Q: The target is a bacterial DUF1659 domain-containing protein, with this sequence: MAIVVTVPRDSALQLRLVVGTNPDTGAPIINSKTFNKIKSTAIEQDAYDVATALTGLQKYTVDEVRFGKESVLTE

The starting antibody Fv is: VH: QVQLVQSGAEVKKPGSSVKVSCKASGGSLNILAWSWVRQAPGQGLEWMGGIIVVFGITNYAQKFQGRVTITADESSAYMELSSLRSEDTAVYYCATYTFTENGVRKNYWGQGTLVTVSS VL: DIQMTQSPSTLSASVGDRVTITCRASQNIDNLLAWYQQKPGKAPNLLIYKATSLQTGVPSRFSGSGSGTEFTLTISSLQPDDLATYYCQQYNNGITFGQGTKVEVK

Here is the predicted structure of the unmutated complex.
């Protein structure tokens, strides 16, 4: 029986920014900005703390912070 | 070890401009953002502005809006301050926001650049 | 801009004393508050972020507390190496530093 080996890839940190409001529906208009090539050893708490540290460097409200992890599955 | 190395001290005339550079060296870092902070002699820290590199987003302190321009790439940042006055005499620092090689959050500062504005 | 007011401006304490520095924001900044230490002739050094989180490598005698508009940096047992000026910094909307607190060791 082959045992799956997991090989981590670089992670991605995404900020979802509220850049406006739809005048007809009242729904927020979202623009996303993504940092790629974050080391796979980065943990979610550190990624969030970095995203939060960037808050003062830009003017938009941050709707959501996403942290994406990816792995290659092989034998 | 990562270091931020800034350009050398400058003496400027009132009304001129200065451009201070900051370069990251000593490792492979994913620099996400740069910040510029100044400190007049005997005074406290004053944020001037920053740039989020991969997004190209800048934000400037209101006091410097219209006089400051911050640019950056993956390893370097630049701050240009125009229409200099004697009150702009200060040490100017760059700082980064980054992850280390081990994925740990880190904040690095340059050594500072003295800019003297005198008539 | 959000104004940050530190107190005291200067304090003098003996080795081993508990030292408390306060910082007040002109509006709610949630927990988006950092503390920096600056020794003479050196660049600032981050001590605390998110009001209470200790930066890696910072001695455990440093701690932070507070949220909203009122924040405190505490040094539980002052050491000679703690001679410095301390700054709070908000990063909720723009970035603003307090005016600084100079700590002198008797």
């Amino acid at each position: 029986m082959a045992i799956v080996v997991t090989v981590p890839r670089d992670s991605a940190l995404q900020l979802r920014l509220v850049v406006g409001t739809n005048p007809d529906t009242g729904a927020p208009i979202i623009n996303s900005k993504t940092f790629n090539k974050i080391k796979s050893t980065a943990i979610e708490q550190d990624a969030y703390d970095v995203a939060t540290a960037l808050t003062g460097l830009q003017k938009y409200t941050v709707d959501e912070v996403r942290f994406g992890k990816e792995s290659v599955l092989t034998e | 070890q990562v270091q931020l190395v800034q350009s050398g001290a400058e003496v400027k005339k009132p009304g001129s401009s200065v451009k201070v550079s900051c370069k990251a060296s000593g490792g492979s870092l994913n620099i996400l953002a740069w910040s510029w902070v100044r400190q007049a002699p005997g005074q406290g820290l004053e944020w001037m502005g920053g740039i989020i590199v991969v997004f190209g987003i800048t934000n400037y302190a209101q006091k410097f809006q219209g006089r400051v321009t911050i640019t950056a790439d993956e390893s370097s940042a630049y701050m240009e301050l125009s229409s200099l006055r004697s009150e702009d005499t200060a040490v100017y620092y760059c700082a980064t926001y980054t992850f280390t090689e081990n994925g740990v959050r880190k904040n690095y500062w340059g050594q500072g650049t003295l800019v003297t504005v005198s008539s | 801009d959000i104004q940050m007011t530190q107190s005291p401006s200067t304090l003098s304490a003996s080795v081993g004393d508990r030292v408390t520095i306060t910082c007040r924001a002109s509006q709610n900044i949630d927990n988006l508050l950092a503390w920096y230490q600056q020794k003479p002739g050196k660049a600032p050094n981050l001590l605390i972020y998110k009001a209470t989180s200790l930066q890696t490598g910072v001695p455990s005698r440093f701690s932070g507390s507070g949220s909203g508009t009122e924040f405190t940096l505490t040094i539980s047992s002052l050491q000679p190496d703690d001679l410095a000026t301390y700054y709070c910094q908000q990063y909720n909307n723009g970035i603003t530093f307090g005016q600084g607190t100079k700590v002198e060791v008797k």

Where do they meet?

A: The Fv covers a target helix running through Asp49, Val50, Ala53 and Leu57, the strands bearing Leu15 and Phe35, and the loop around Ile38. Numbering is sequential along each chain, and residues without a VH or VL label are the target's. All structures and outcomes here are computed, not measured.

Q: The first trial changes VH isoleucine 52 to leucine, phenylalanine 55 to asparagine and isoleucine 57 to arginine, plus VL threonine 52 to serine. What do they touch?

A: VH Ile52 sits against Phe35, Leu57 and Gln58, and VH Phe55 against Leu15 and Lys33; the others contribute little. The variant ranks far worse, with no reliable pose. Lost hydrophobic packing may be responsible.

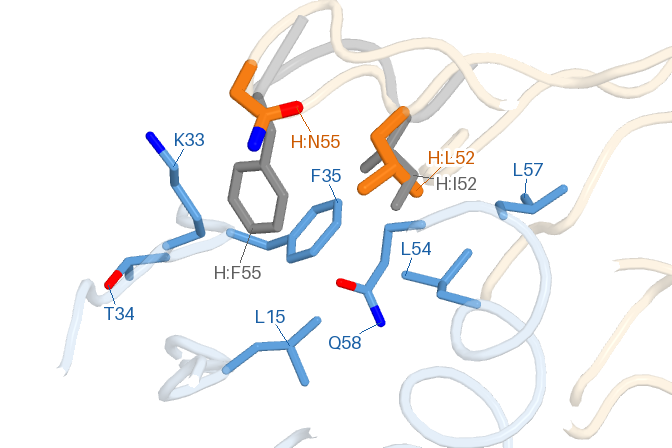
VH Leu52 and Asn55, overlaid on the earlier pose near Leu15, Phe35 and Leu57, with old side chains gray, new ones orange and target residues blue. Each close-up shows one of several predicted models, with close polar atoms joined by dashes; the text follows the consensus of the predictions, so the two can differ.

Q: What about VH phenylalanine 99 to arginine with VL tyrosine 91 to serine?

A: VH Phe99 nestles among Ile38, Ala42, Asp46, Ala47 and Val50. VL Tyr91 lies on Thr52 and Ala53, its backbone hydrogen-bonded to Gly56. The modelled interaction gets far weaker, and placement becomes uncertain. A charge probably suits that largely nonpolar pocket poorly, though two rings are lost together.

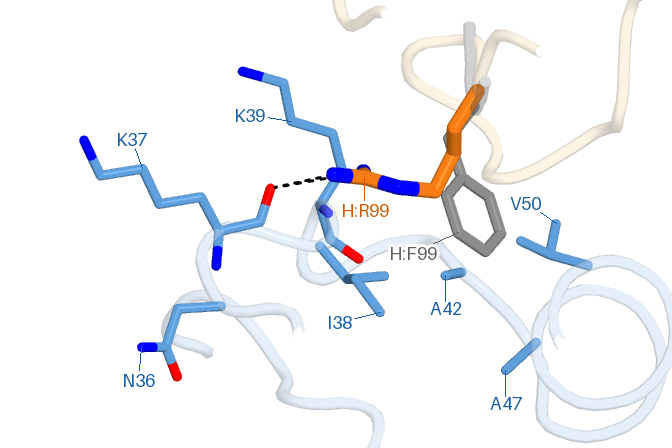
VH phenylalanine 99 to arginine, near Ile38, Ala42 and Val50.

Q: And VH threonine 58 to alanine and glycine 103 to lysine, with VL leucine 32 to glutamine and asparagine 92 to aspartate?

A: VL Leu32 rests on Thr52. VH Thr58 grazes Leu57, VH Gly103 the Lys39 loop, and VL Asn92 Thr55. This ranks far worse. Without a dependable pose, the cause is unclear.

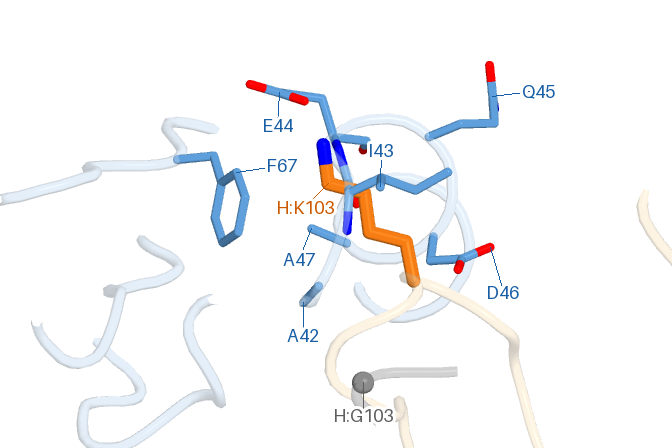
VH glycine 103 to lysine, overlaid on the earlier pose near Ala42 and Asp46.

Q: Next, VH isoleucine 52 to leucine, isoleucine 57 to serine and tyrosine 97 to glycine, with VL tyrosine 49 to glutamate?

A: VH Tyr97 covers Ala53, Leu54 and Leu57, VL Tyr49 hydrogen-bonds to Asp49, and the isoleucines flank Gln58. The design ranks worse. VH Leu52 now meets Leu54 and Gln58, and VH Ser57 meets Gln58 and Tyr60, but both tyrosines' contacts vanish. Glycine leaves a gap, and Asp49 probably repels glutamate.

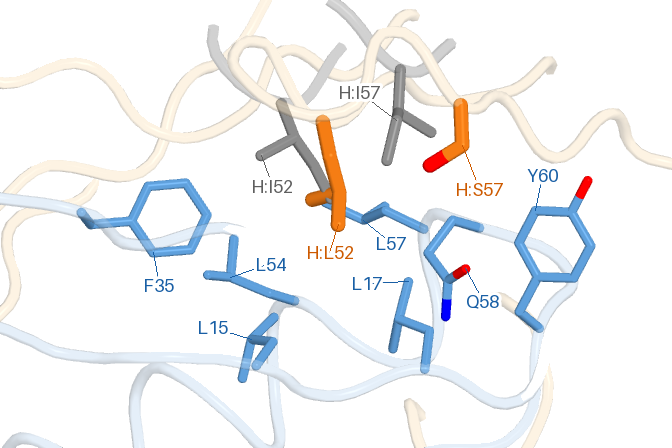
VH Leu52 and Ser57, near Leu54, Gln58 and Tyr60.

Q: How about VH leucine 32 to phenylalanine and phenylalanine 99 to histidine?

A: VH Leu32 leans on Phe35, and VH Phe99 fills the Ile38 pocket. The modelled interaction weakens. VH Phe32 adds Val50, but the more polar VH His99 holds no lasting contact, the likelier cost.

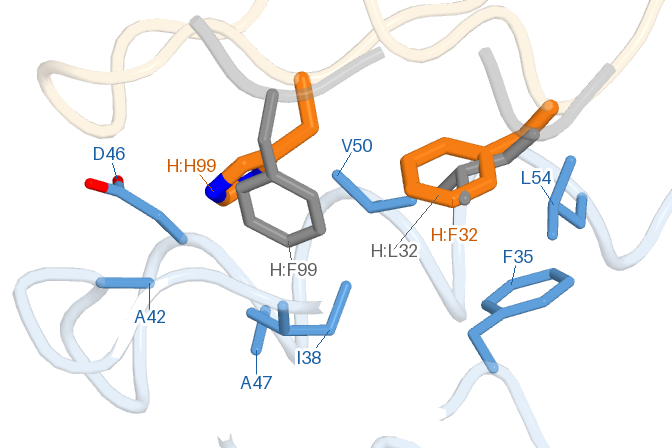
VH Phe32 and His99, near Phe35, Ile38 and Val50.

Q: Suppose VH leucine 32 goes to glutamate, VH phenylalanine 99 to tyrosine, and VL isoleucine 95 to arginine?

A: Alongside those two VH sites, VL Ile95 contacts Gly56 and Leu57. The result ranks far worse. VH Glu32 stays on Phe35, VH Tyr99 keeps only Ile38, and although VL Arg95 hydrogen-bonds to the Ala53 backbone, VH Trp47 loses Leu57. These nonpolar surfaces seem to resist polar groups.

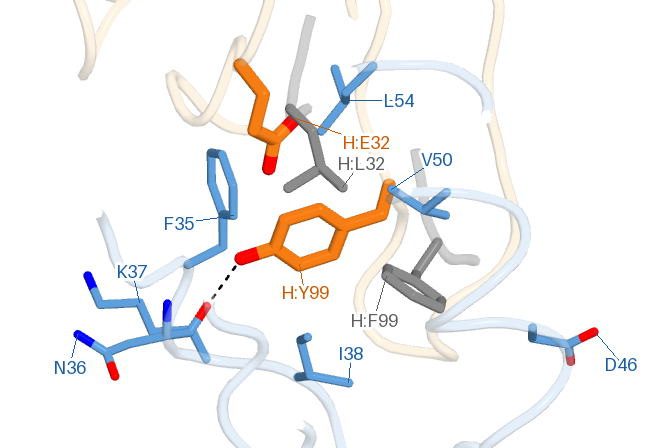
VH Glu32 and Tyr99, near Phe35, Ile38 and Val50.

Q: What follows from VH isoleucine 52 to leucine, valine 53 to leucine and phenylalanine 55 to asparagine, with VL asparagine 92 to tyrosine?

A: VH Ile52 and Phe55 cover Phe35 and Leu15 respectively; the others scarcely engage. It ranks worse. VH Leu52 trades Phe35 and Leu57 for Leu54, VH Asn55 retains only Lys33, and the other two add nothing. Thinner packing on the strands is a plausible cause.

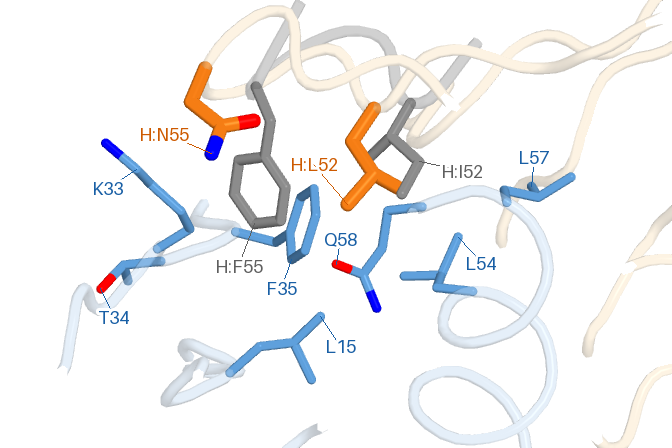
VH Leu52 and Asn55, near Leu15, Lys33 and Phe35.

Q: And VH phenylalanine 55 to tyrosine, glycine 103 to aspartate and arginine 105 to leucine, with VL tyrosine 91 to phenylalanine?

A: VH Arg105 lies along Asp49 and Val50, VL Tyr91 on the same helix, VH Phe55 on the strands and VH Gly103 beside Asp46. The modelled interaction gets weaker. VH Tyr55 gains backbone hydrogen bonds to Leu15 and Lys33, but VH Leu105 and VL Phe91 touch only Ala53, and VH Asp103 nothing steadily. Losses along the helix may outweigh the gain.

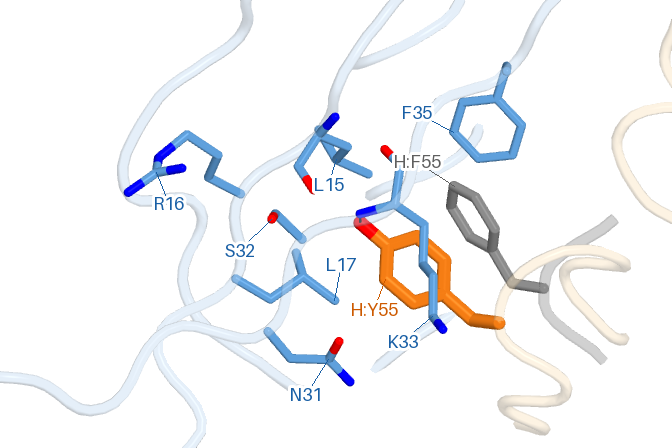
VH phenylalanine 55 to tyrosine, near Leu15, Leu17 and Lys33.

Q: What of just VH glycine 103 to lysine and VL asparagine 92 to aspartate?

A: The originals only brush the Lys39 loop and Thr55. The pair ranks far worse, with no trustworthy pose, so it could account for the third trial's outcome. Perhaps the VH loop needs glycine's compactness, but neither substitution is isolated.

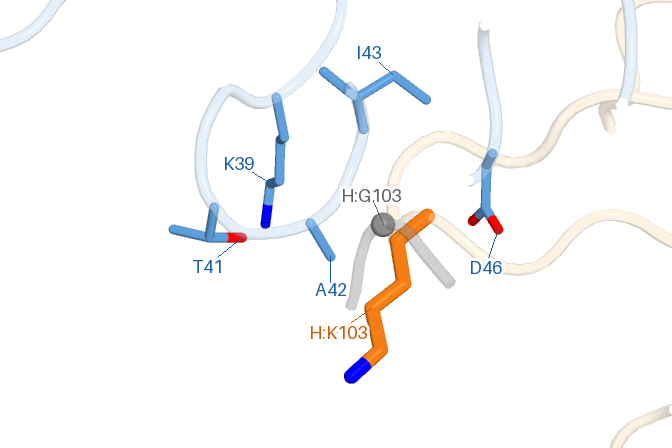
VH glycine 103 to lysine, near Lys39, Ala42 and Asp46.

Q: Then VH asparagine 30 to isoleucine and leucine 32 to phenylalanine?

A: VH Asn30 hydrogen-bonds to the Asn36 backbone, and VH Leu32 touches Phe35. The modelled interaction gets stronger, making this the baseline. VH Ile30 settles on Lys37 and Ile38, while VH Phe32 reaches Leu13, Phe35, Val50 and Leu54. Broader hydrophobic burial probably repays the lost bond, pointing to VH His99 as the fifth trial's problem.

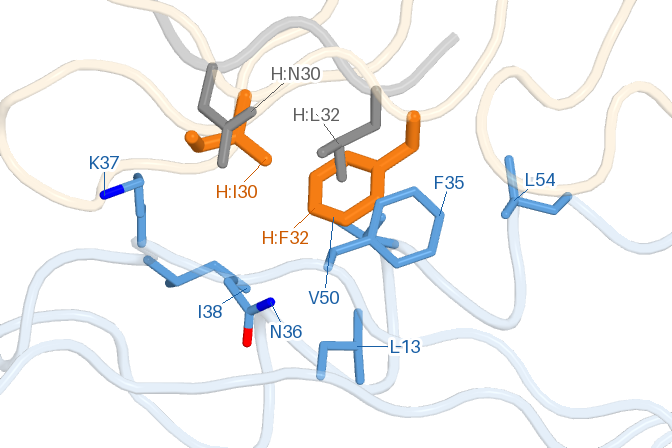
VH Ile30 and Phe32, near Leu13, Phe35, Ile38 and Val50.

Q: From there, VH phenylalanine 32 to valine and phenylalanine 99 to arginine, with VL isoleucine 95 to valine?

A: The rings occupy neighbouring patches sharing Val50, and VL Ile95 touches Leu57. Against the new baseline this ranks far worse, and no pose is convincing. Shrinking two hydrophobic side chains and charging a third likely undermines the core.

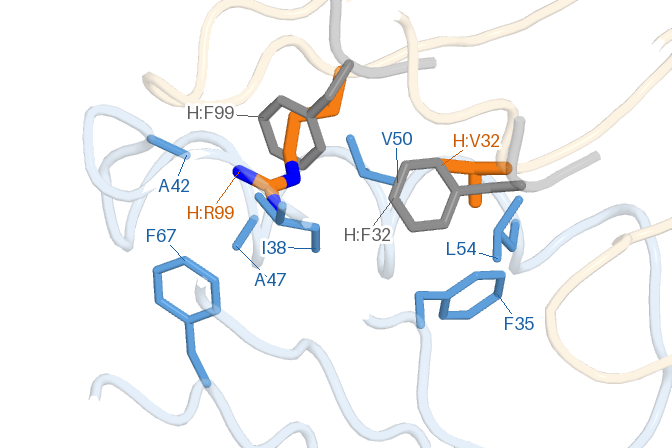
VH Val32 and Arg99, overlaid on the earlier pose near Phe35, Ile38 and Val50.

Q: What about VH tyrosine 97 to isoleucine, threonine 100 to aspartate and asparagine 102 to aspartate?

A: VH Tyr97 now touches only Ala53, VH Thr100 has no regular partner, and the VH Asn102 backbone hydrogen-bonds to Thr41. The variant ranks better and becomes the baseline. VH Ile97 meets Val50 and Ala53, VH Asp102 keeps the bond, and VH Asp100 skims Lys39. A snugger fit or attraction to that lysine could explain it.

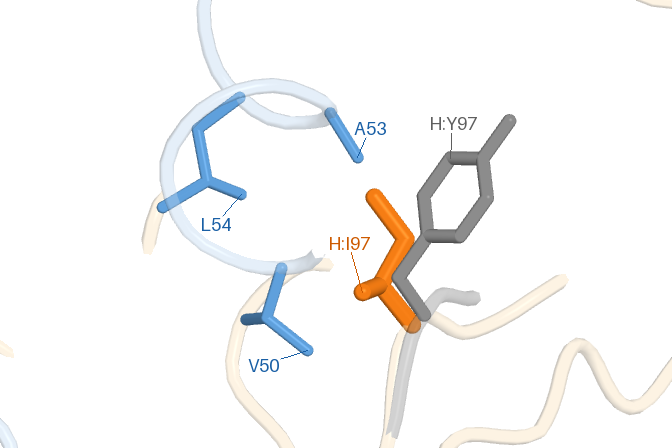
VH tyrosine 97 to isoleucine, near Val50, Ala53 and Leu54.

Q: And VH isoleucine 57 to glutamate, glutamate 101 to glycine and valine 104 to proline, with VL threonine 52 to serine?

A: VH Ile57 rests on Gln58 and Tyr60, VH Glu101 grazes Lys39, and the others stand clear. The modelled interaction strengthens, and all four carry forward. The new residues hardly touch the target, though VH Ile52 regains Phe35, VH Val54 adds Thr34, and some VH loop contacts lapse. Contacts alone don't explain this; glycine and proline may favorably reshape their loop.

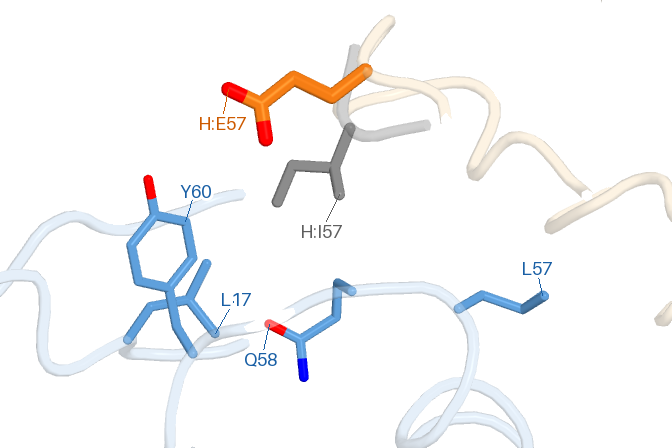
VH isoleucine 57 to glutamate, near Gln58 and Tyr60.

Q: How do VH phenylalanine 55 to alanine, VH glycine 101 to glutamine and VL leucine 32 to serine fare?

A: VH Phe55 spans Leu15, Leu17, Lys33 and Gln58, VH Gly101 brushes Lys39, and VL Leu32 meets Thr55. The design ranks far worse. VH Gln101 packs against Lys39, but VH Ala55 keeps only Lys33 and VL Ser32 just grazes Thr52. Losing hydrophobic bulk probably dominates.

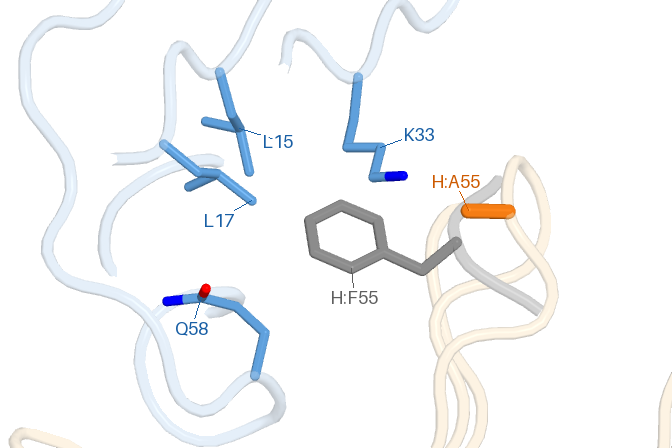
VH phenylalanine 55 to alanine, near Leu15, Leu17 and Lys33.

Q: And VH glycine 50 to alanine with VL tyrosine 49 to lysine?

A: VH Gly50 lightly touches Leu57, and VL Tyr49 packs against and hydrogen-bonds to Asp49. The modelled interaction gets far weaker. VL Lys49 forms a salt bridge with Asp49 and VH Ala50 presses on Leu57, yet VH Ile52 loses Phe35 and Leu54. The methyl may crowd the interface, or lysine may poorly replace the ring beside positively charged VL Lys50.

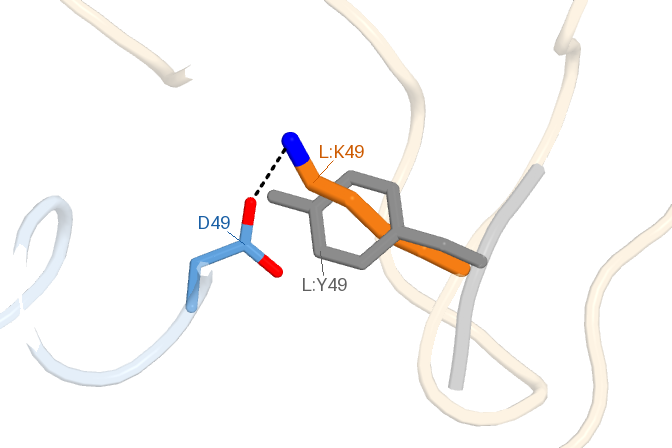
VL tyrosine 49 to lysine, beside Asp49.

Q: Which design is best overall?

A: The thirteenth trial's, which ranks far better than the start and has a confidently predicted interface: VH: QVQLVQSGAEVKKPGSSVKVSCKASGGSLIIFAWSWVRQAPGQGLEWMGGIIVVFGETNYAQKFQGRVTITADESSAYMELSSLRSEDTAVYYCATITFDGDGPRKNYWGQGTLVTVSS VL: DIQMTQSPSTLSASVGDRVTITCRASQNIDNLLAWYQQKPGKAPNLLIYKASSLQTGVPSRFSGSGSGTEFTLTISSLQPDDLATYYCQQYNNGITFGQGTKVEVK

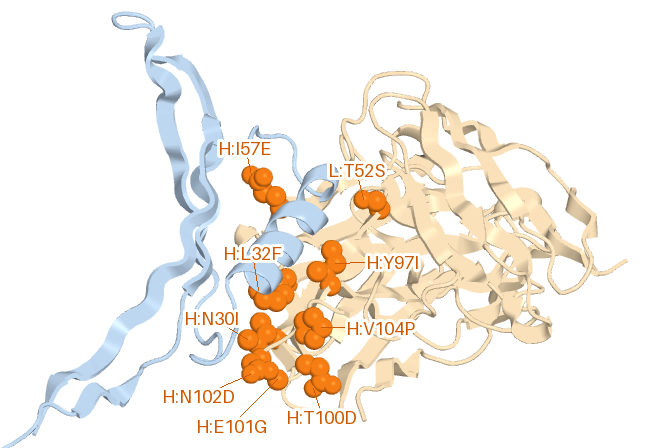
The final complex, target pale blue and binder pale orange, with side chains differing from the start as orange spheres.

Q: What does this target want from a binder?

A: The predictions favor a hydrophobic core: phenylalanines at VH 32, 55 and 99 against Phe35, Leu15 and the Ile38 pocket; isoleucines at VH 30, 52 and 97 against Ile38, Phe35 and Ala53; and VH Trp47 and VL Ile95 on Leu57. Around it, they favor VL Tyr49, VL Lys50 and VH Arg105 at Asp49, VL Tyr91 along the helix, and VH Asp102 beside Lys39 and Thr41.

Since substitutions come in groups, individual credit is inferred. Still, the predictions argue against polar or charged replacements for VH Phe99, stripping bulk from the core, enlarging VH Gly50 or Gly103, and trusting an extra hydrogen bond or salt bridge to compensate for lost packing.